# Shaping a nanobody against a TlpA family reductase

The target is a TlpA family protein disulfide reductase from Butyricimonas, possibly a single domain of it: MSLSDLKGKYVYIDVWATWCGPCNAEIPHLKKLEEEFEGRNIYFVSISCDDSRNAWERFVQVKQLGGIQLHMGGDKSFMEAIRCKGIPRFMLIDQDGKFLNANMPRPSDGKTLEILNALPGL

The starting binder is a nanobody (VHH) of 117 residues: EVQLVESGGGLVQPGGSLTLSCAASGFTVSDYYMAWYRQAPGKKRELVAYIFITGAPAYMKSVKGRFTISRDNAKNSVYLQMNSLRAEDTAVYYCAANDEATNDYYWGQGTLVTVSS

Backbone model:
Amino acid sequence: MSLSDLKGKYVYIDVWATWCGPCNAEIPHLKKLEEEFEGRNIYFVSISCDDSRNAWERFVQVKQLGGIQLHMGGDKSFMEAIRCKGIPRFMLIDQDGKFLNANMPRPSDGKTLEILNALPGL
Amino acid sequence: EVQLVESGGGLVQPGGSLTLSCAASGFTVSDYYMAWYRQAPGKKRELVAYIFITGAPAYMKSVKGRFTISRDNAKNSVYLQMNSLRAEDTAVYYCAANDEATNDYYWGQGTLVTVSS
Repeated sequence: MSLSDLKGKYVYIDVWATWCGPCNAEIPHLKKLEEEFEGRNIYFVSISCDDSRNAWERFVQVKQLGGIQLHMGGDKSFMEAIRCKGIPRFMLIDQDGKFLNANMPRPSDGKTLEILNALPGL
Repeated sequence: EVQLVESGGGLVQPGGSLTLSCAASGFTVSDYYMAWYRQAPGKKRELVAYIFITGAPAYMKSVKGRFTISRDNAKNSVYLQMNSLRAEDTAVYYCAANDEATNDYYWGQGTLVTVSS
């Protein structure tokens, strides 16, 4: 349920919202990454900053989004803690739960796949 | 002004070793994600090794165990130690710096590595 529960694997984090056009444009690319890394030592976690939990839940269900889907619940402290100035935002966490890259390339960027494939133990 | 200057390329026999150096100016290497890329004739430029701001390294599969990326903050430089070189490692090697704020890359001019008998 929390990021601390995911220790032992890498974590690719997608910070998004249902109303964010550029975030939505990345969804098919994120799905392809999830398929490419299925069964490998990495979690894909999407964290919604939507105010409405119902809007988020409906969108996730209708679009059949994969990976681990989390919601901030209207709490802005996560965004402040990571100093995120906007969305979409992508981040990479190592197997010990520490940040490796707080501003990863988007799923649609070819560098994302290159970096993930280069990680040790992945 | 951001500048990256590669050196250390040359001709080497298969099984040999080379050390590539990248001297940076205009920024501090420990504040950037640093990388080595290479481009063989007729091929796309590809990631070889990556060093995160934390100092953690990552490598493409074909060089893992043979190449080592490292960073010397005192000299504001990044290195690529290349061991057990193969003919397929022949390429122009580029140092790159990734600006976290923009996700743009700054590139050096490249240094040629030729692995041939």

The site lies mainly near the target's C-terminus, taking in a loop from F99 to P105, a helix bearing K111, E114, I115 and A118, and the tail from L119 to L122. The nanobody meets it with its three binding loops, CDR1 to CDR3, and part of its framework. Residues are numbered sequentially along each chain, not by an antibody scheme.

All structures and outcomes here are computed, not measured. Each variant is built on and compared with the current lead, the best design so far.

## 1. Y59R

Would you expect Y59R to help this binder engage the target?

Prediction: No, it should greatly hinder engagement. In CDR2, Y59 makes a backbone-to-backbone hydrogen bond with target A118. With arginine there, the binder cannot be placed reliably. Arginine has the same backbone groups, so this contact alone does not explain the loss.

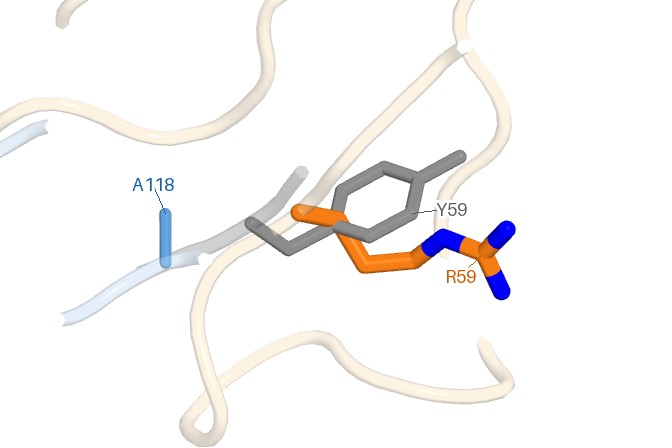
Y59R beside target A118, with the old side chain gray, the new one orange and the target blue. These views use one predicted model apiece and draw its polar contacts as dashes; the text goes by what most predictions agree on, which may be fewer bonds.

## 2. N103P and Y105S

Do N103P and Y105S together raise binding?

Prediction: They don't; they lower modelled binding. In CDR3, binder N103 grazes target N103, M104 and P105, while binder Y105 rests against target K111. The variant has no dependable binding position. Proline may constrain the loop and serine offers little packing surface, but their effects cannot be separated.

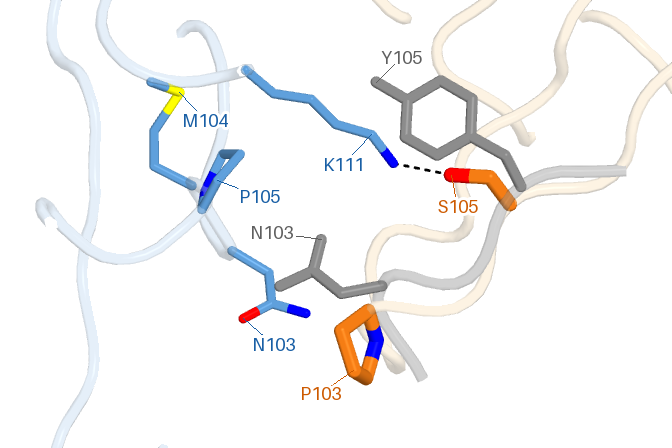
Binder substitutions N103P and Y105S with target N103, M104, P105 and K111.

## 3. A58S

Should you prioritize A58S when choosing which binders to make?

Prediction: No, deprioritize it; predicted binding falls sharply. The methyl group of A58, in CDR2, sits against target A118, and serine leaves the complex uncertain. A likely reason is that this snug, nonpolar spot accommodates an added hydroxyl poorly.

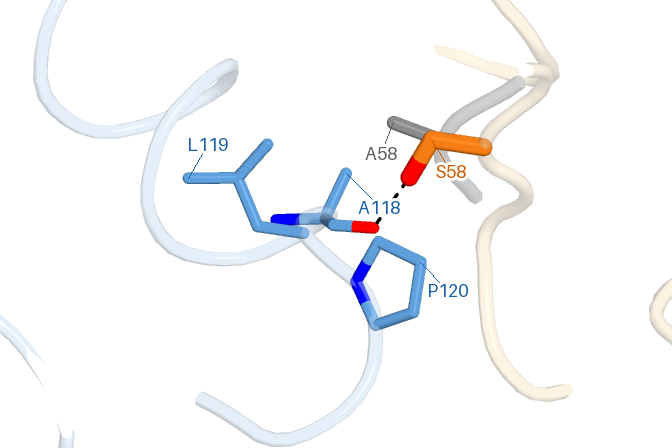
A58S with target A118, L119 and P120.

## 4. T54N

Does T54N bring about stronger binding than that of the current lead?

Prediction: Yes, stronger binding is expected. This CDR2 position only brushes target F99 and L100, both before and after, so the contacts do not explain the gain. Asparagine may suit the loop's turn better than branched threonine does. T54N is carried forward into the current lead.

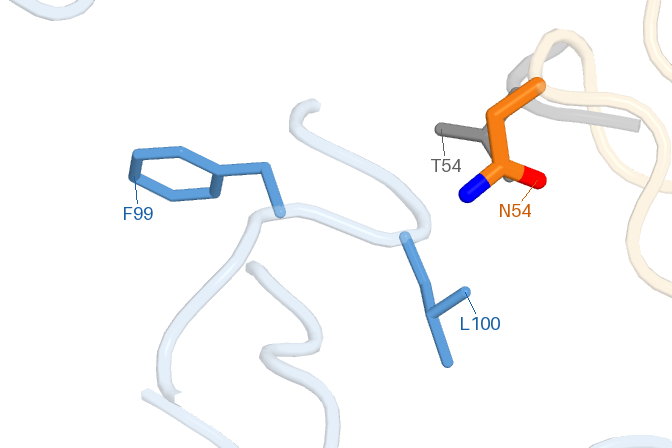
T54N with target F99 and L100.

## 5. A58L and Y105M

What verdict describes the binding consequence of A58L with Y105M?

Prediction: Decline. The computed drop is large. Binder A58 and Y105 lie against target A118 and K111 respectively, and no trustworthy complex emerges once both change. Leucine may be too bulky for the alanine's place, though losing the tyrosine ring could also be responsible.

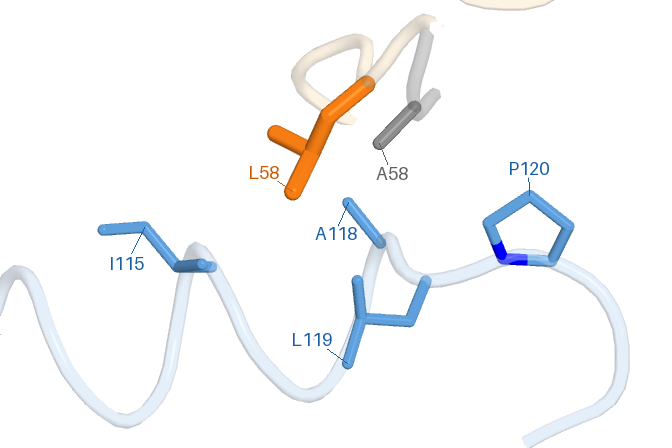
A58L with target I115, A118, L119 and P120.

## 6. F52W and N54M

Would you expect F52W with N54M to help the binder engage the target?

Prediction: No, the pair should hinder engagement severely. In CDR2, F52 nestles among target L92, L100, N101, I115 and L119, while binder N54 is peripheral. The variant's placement is unresolved. Tryptophan may overfill this largely hydrophobic pocket, and methionine also replaces the favorable asparagine.

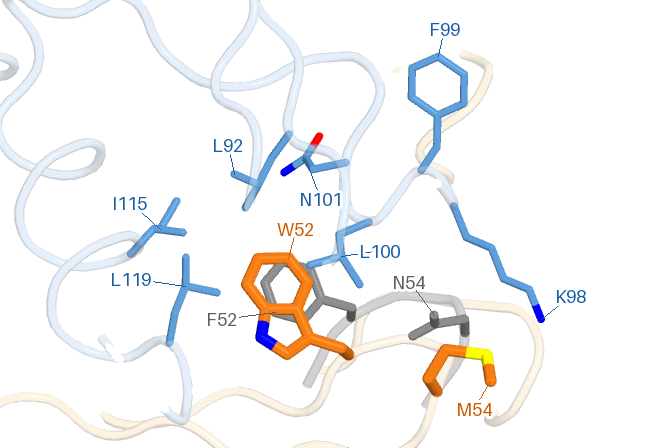
F52W and N54M with target L92, F99, L100, N101, I115 and L119.

## 7. F52L

Does F52L raise binding?

Prediction: It doesn't; it lowers modelled binding substantially. The F52 ring reaches from target L100 to I115 and L119, whereas leucine yields no reliable arrangement. Since both side chains are hydrophobic, the pocket seems to need the size and flat shape of phenylalanine as well.

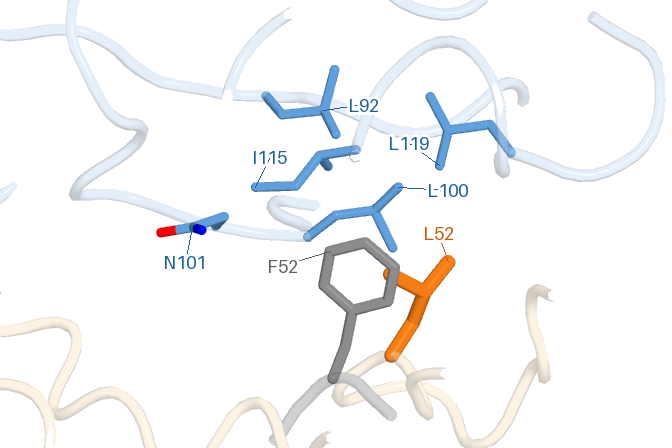
F52L with target L92, L100, N101, I115 and L119.

## 8. A56Y

Should you prioritize A56Y when choosing which binders to make?

Prediction: No particular reason; predicted binding is about unchanged. In CDR2, A56 scarcely reaches target L100. Tyrosine lies against target L100 and P120 and hydrogen-bonds to target Y10, yet these added contacts bring no clear benefit. The current lead keeps alanine.

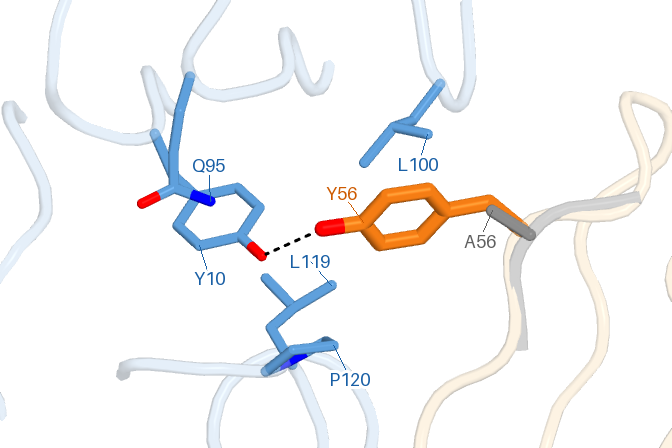
A56Y with target Y10, Q95, L100, L119 and P120.

## 9. Y33M and E100S

Do Y33M and E100S bring about stronger binding than that of the current lead?

Prediction: No, binding is expected to weaken greatly. Y33, in CDR1, leans on target N101. E100, in CDR3, hydrogen-bonds to the backbone of target A102 and makes a backbone hydrogen bond with target N103. The variant finds no convincing fit. Serine may be too short to replace glutamate, but neither substitution is tested alone.

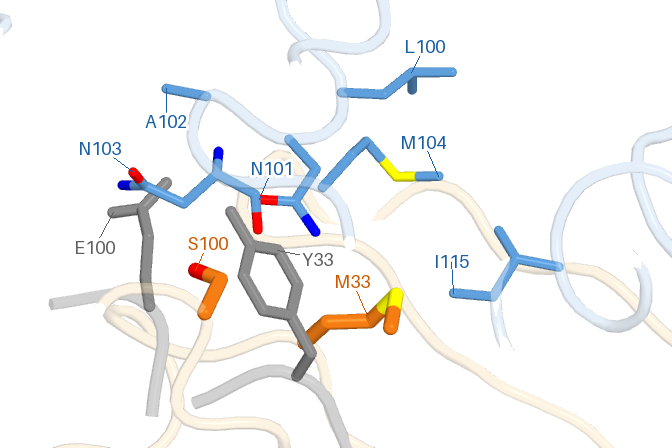
Y33M and E100S with target L100, N101, A102 and N103.

## 10. N54R and A101Y

What verdict describes the binding consequence of N54R with A101Y?

Prediction: Decline. Modelled binding is far weaker. Arginine, like asparagine, only skims target F99 and L100. In CDR3, A101 hardly meets target N103, whereas tyrosine makes a backbone hydrogen bond with it and reaches target R83. Meanwhile, binder E100 loses its bond to target A102. CDR3 may have shifted, but the cost could come from either substitution.

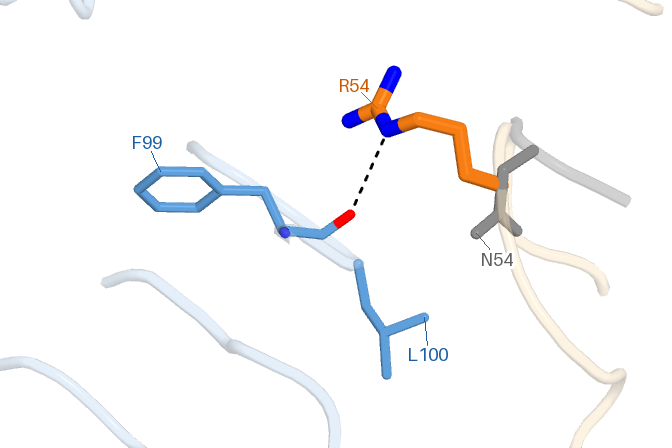
N54R with target F99 and L100.

## 11. Y105I

Would you expect Y105I to help the binder engage the target?

Prediction: No, it should hinder engagement markedly. Isoleucine still touches target K111, but binder framework residue L47 loses its packing against target I115, and binder E100 its bond to target A102. The broad tyrosine ring, well suited to lying along a lysine, may help set the angle of the whole nanobody.

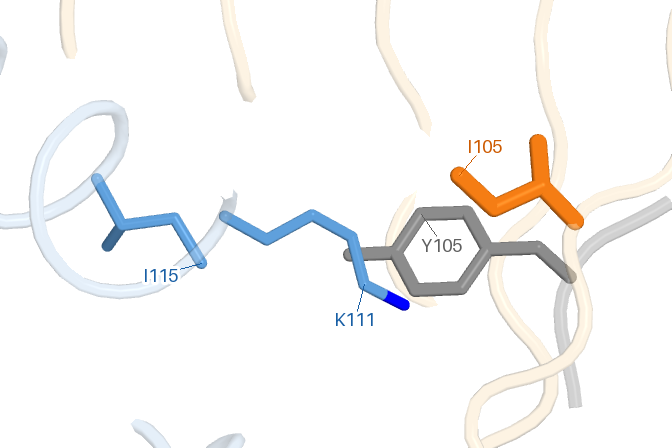
Y105I with target K111 and I115.

## 12. E100T

Does E100T raise binding?

Prediction: It doesn't; computed binding drops steeply. Binder E100 hydrogen-bonds with target A102 and N103, and threonine alone is enough to put the binding position in doubt. A short, branched, neutral side chain probably cannot reproduce glutamate's reach toward this target loop.

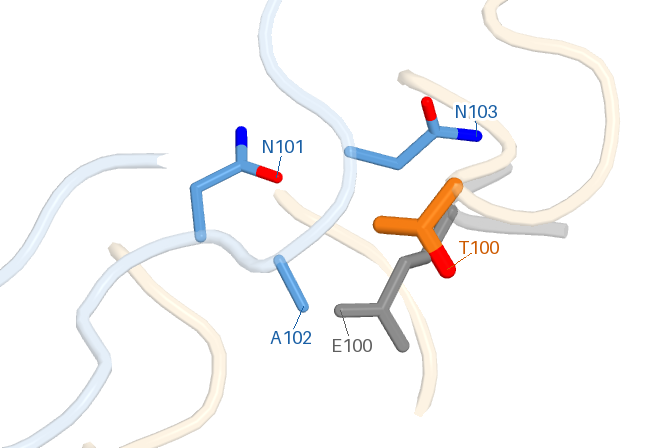
E100T with target N101, A102 and N103.

## 13. Y50N and F52T

Should you prioritize Y50N with F52T when choosing which binders to make?

Prediction: No, deprioritize the pair; predicted binding falls a long way. In the current lead, CDR2 residue Y50 covers target I115 and hydrogen-bonds to target N101, while binder F52 fills the adjacent pocket. Without both rings, no well-defined complex is predicted. Small polar replacements probably leave this hydrophobic surface poorly covered.

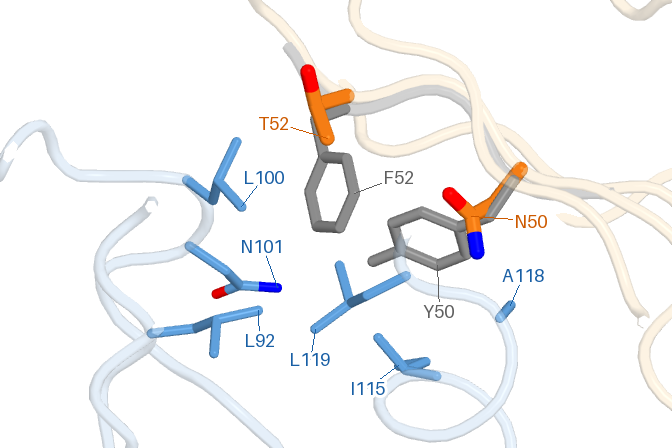
Y50N and F52T, laid onto the earlier design's pose, with target L92, L100, N101, I115 and L119.

## 14. Y33N and A56Y

Do Y33N and A56Y bring about stronger binding than that of the current lead?

Prediction: Yes, much stronger binding is expected. Binder N33 only grazes target N101, where tyrosine was packed. Binder Y56 turns alanine's faint contact into packing against target Y10, L100 and P120, with a hydrogen bond to Y10. Elsewhere, binder K61 gains a hydrogen bond to the backbone of target L122, and binder A101 a backbone hydrogen bond with target N103. Binder E100 gives up its bond to target A102 and settles against target N101.

A56Y alone is neutral on the same lead, so Y33N makes the difference, although it may need Y56 to do so. A smaller residue at 33 perhaps lets the neighboring loops seat better. Both substitutions join T54N in the current lead.

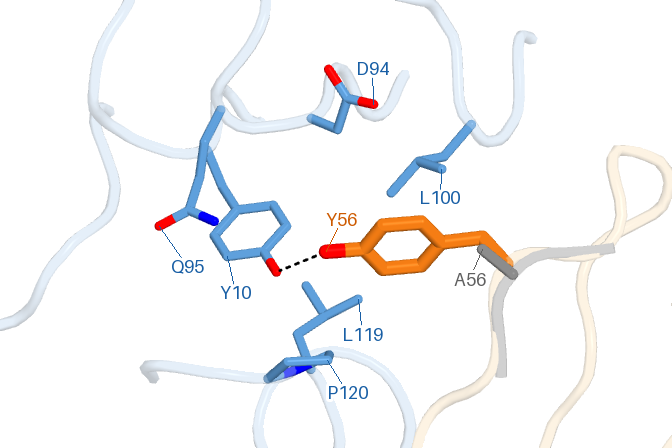
A56Y with target Y10, Q95, L100, L119 and P120.

## 15. N33H and A101L

What verdict describes the binding consequence of N33H with A101L?

Prediction: None. Modelled binding stays about level. Histidine replaces a light touch on target N101 with packing and a hydrogen bond, and leucine keeps the backbone bond with target N103. Binder E100 regains its bond to target A102 and presses against target A102 and N103, but binder K61 loses its bonds to the backbone of target N117 and L122. Gains and losses may cancel, and the current lead is unchanged.

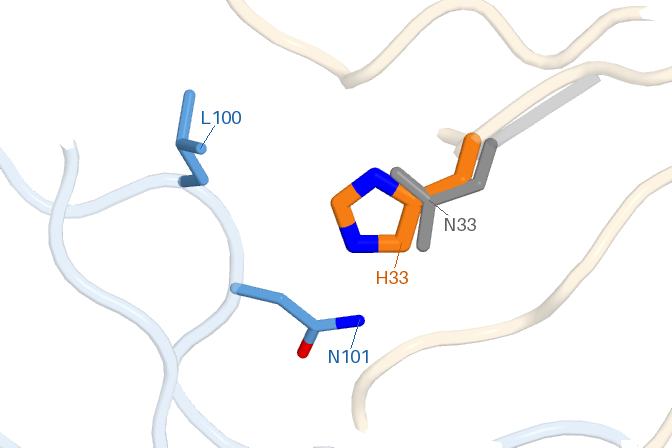
N33H with target L100 and N101.

## 16. F52W and E100R

Would you expect F52W with E100R to help the binder engage the target?

Prediction: No, the pair should strongly hinder engagement. Binder F52 occupies the hydrophobic pocket and binder E100 meets target N101 and N103, while the variant cannot be positioned with any certainty. Crowding by tryptophan and charge reversal by arginine are both plausible causes.

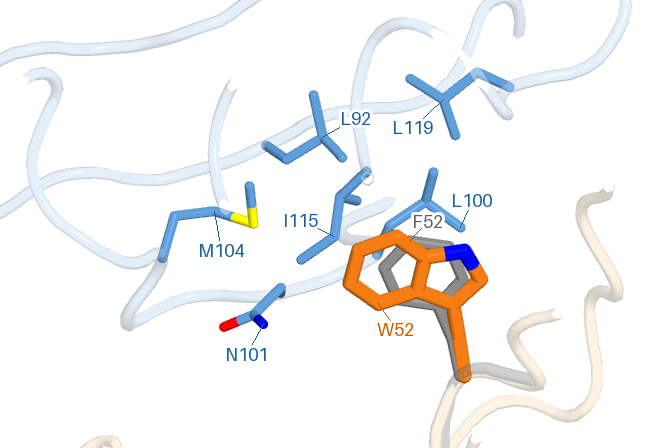
F52W, laid onto the earlier design's pose, with target L92, L100, N101, I115 and L119.

## What this target wants from a binder

The best design carries Y33N, T54N and A56Y, and is predicted to bind far better than the start: EVQLVESGGGLVQPGGSLTLSCAASGFTVSDYNMAWYRQAPGKKRELVAYIFINGYPAYMKSVKGRFTISRDNAKNSVYLQMNSLRAEDTAVYYCAANDEATNDYYWGQGTLVTVSS

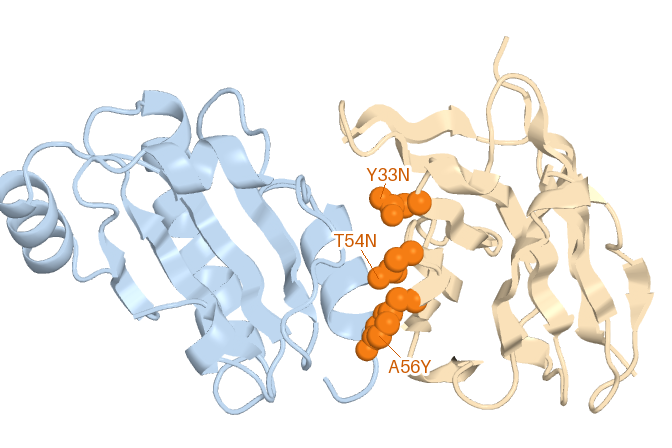
The final complex, with the target pale blue, the binder pale orange and the side chains that differ from the start as orange spheres.

The predictions favor a hydrophobic center built on binder F52, in the pocket formed by target L92, L100, N101, I115 and L119. Around it, binder L47 and Y50 cover target I115, small nonpolar A58 and the backbone of Y59 meet target A118, and aromatic Y105 lies on target K111. Glutamate is favored at binder position 100, facing the target's N101 to N103 loop.

At the edges of the binder's interface, the predictions favor asparagine at 54, and asparagine at 33 combined with tyrosine at 56. Histidine at 33 with leucine at 101 is tolerated.

They argue against leucine at 52, serine at 58, arginine at 59, threonine at 100 and isoleucine at 105, each costly by itself. Every paired substitution involving 52, 58, 100 or 105 also fares worse. Preserve those positions and explore around them, remembering that extra contacts alone need not improve predicted binding.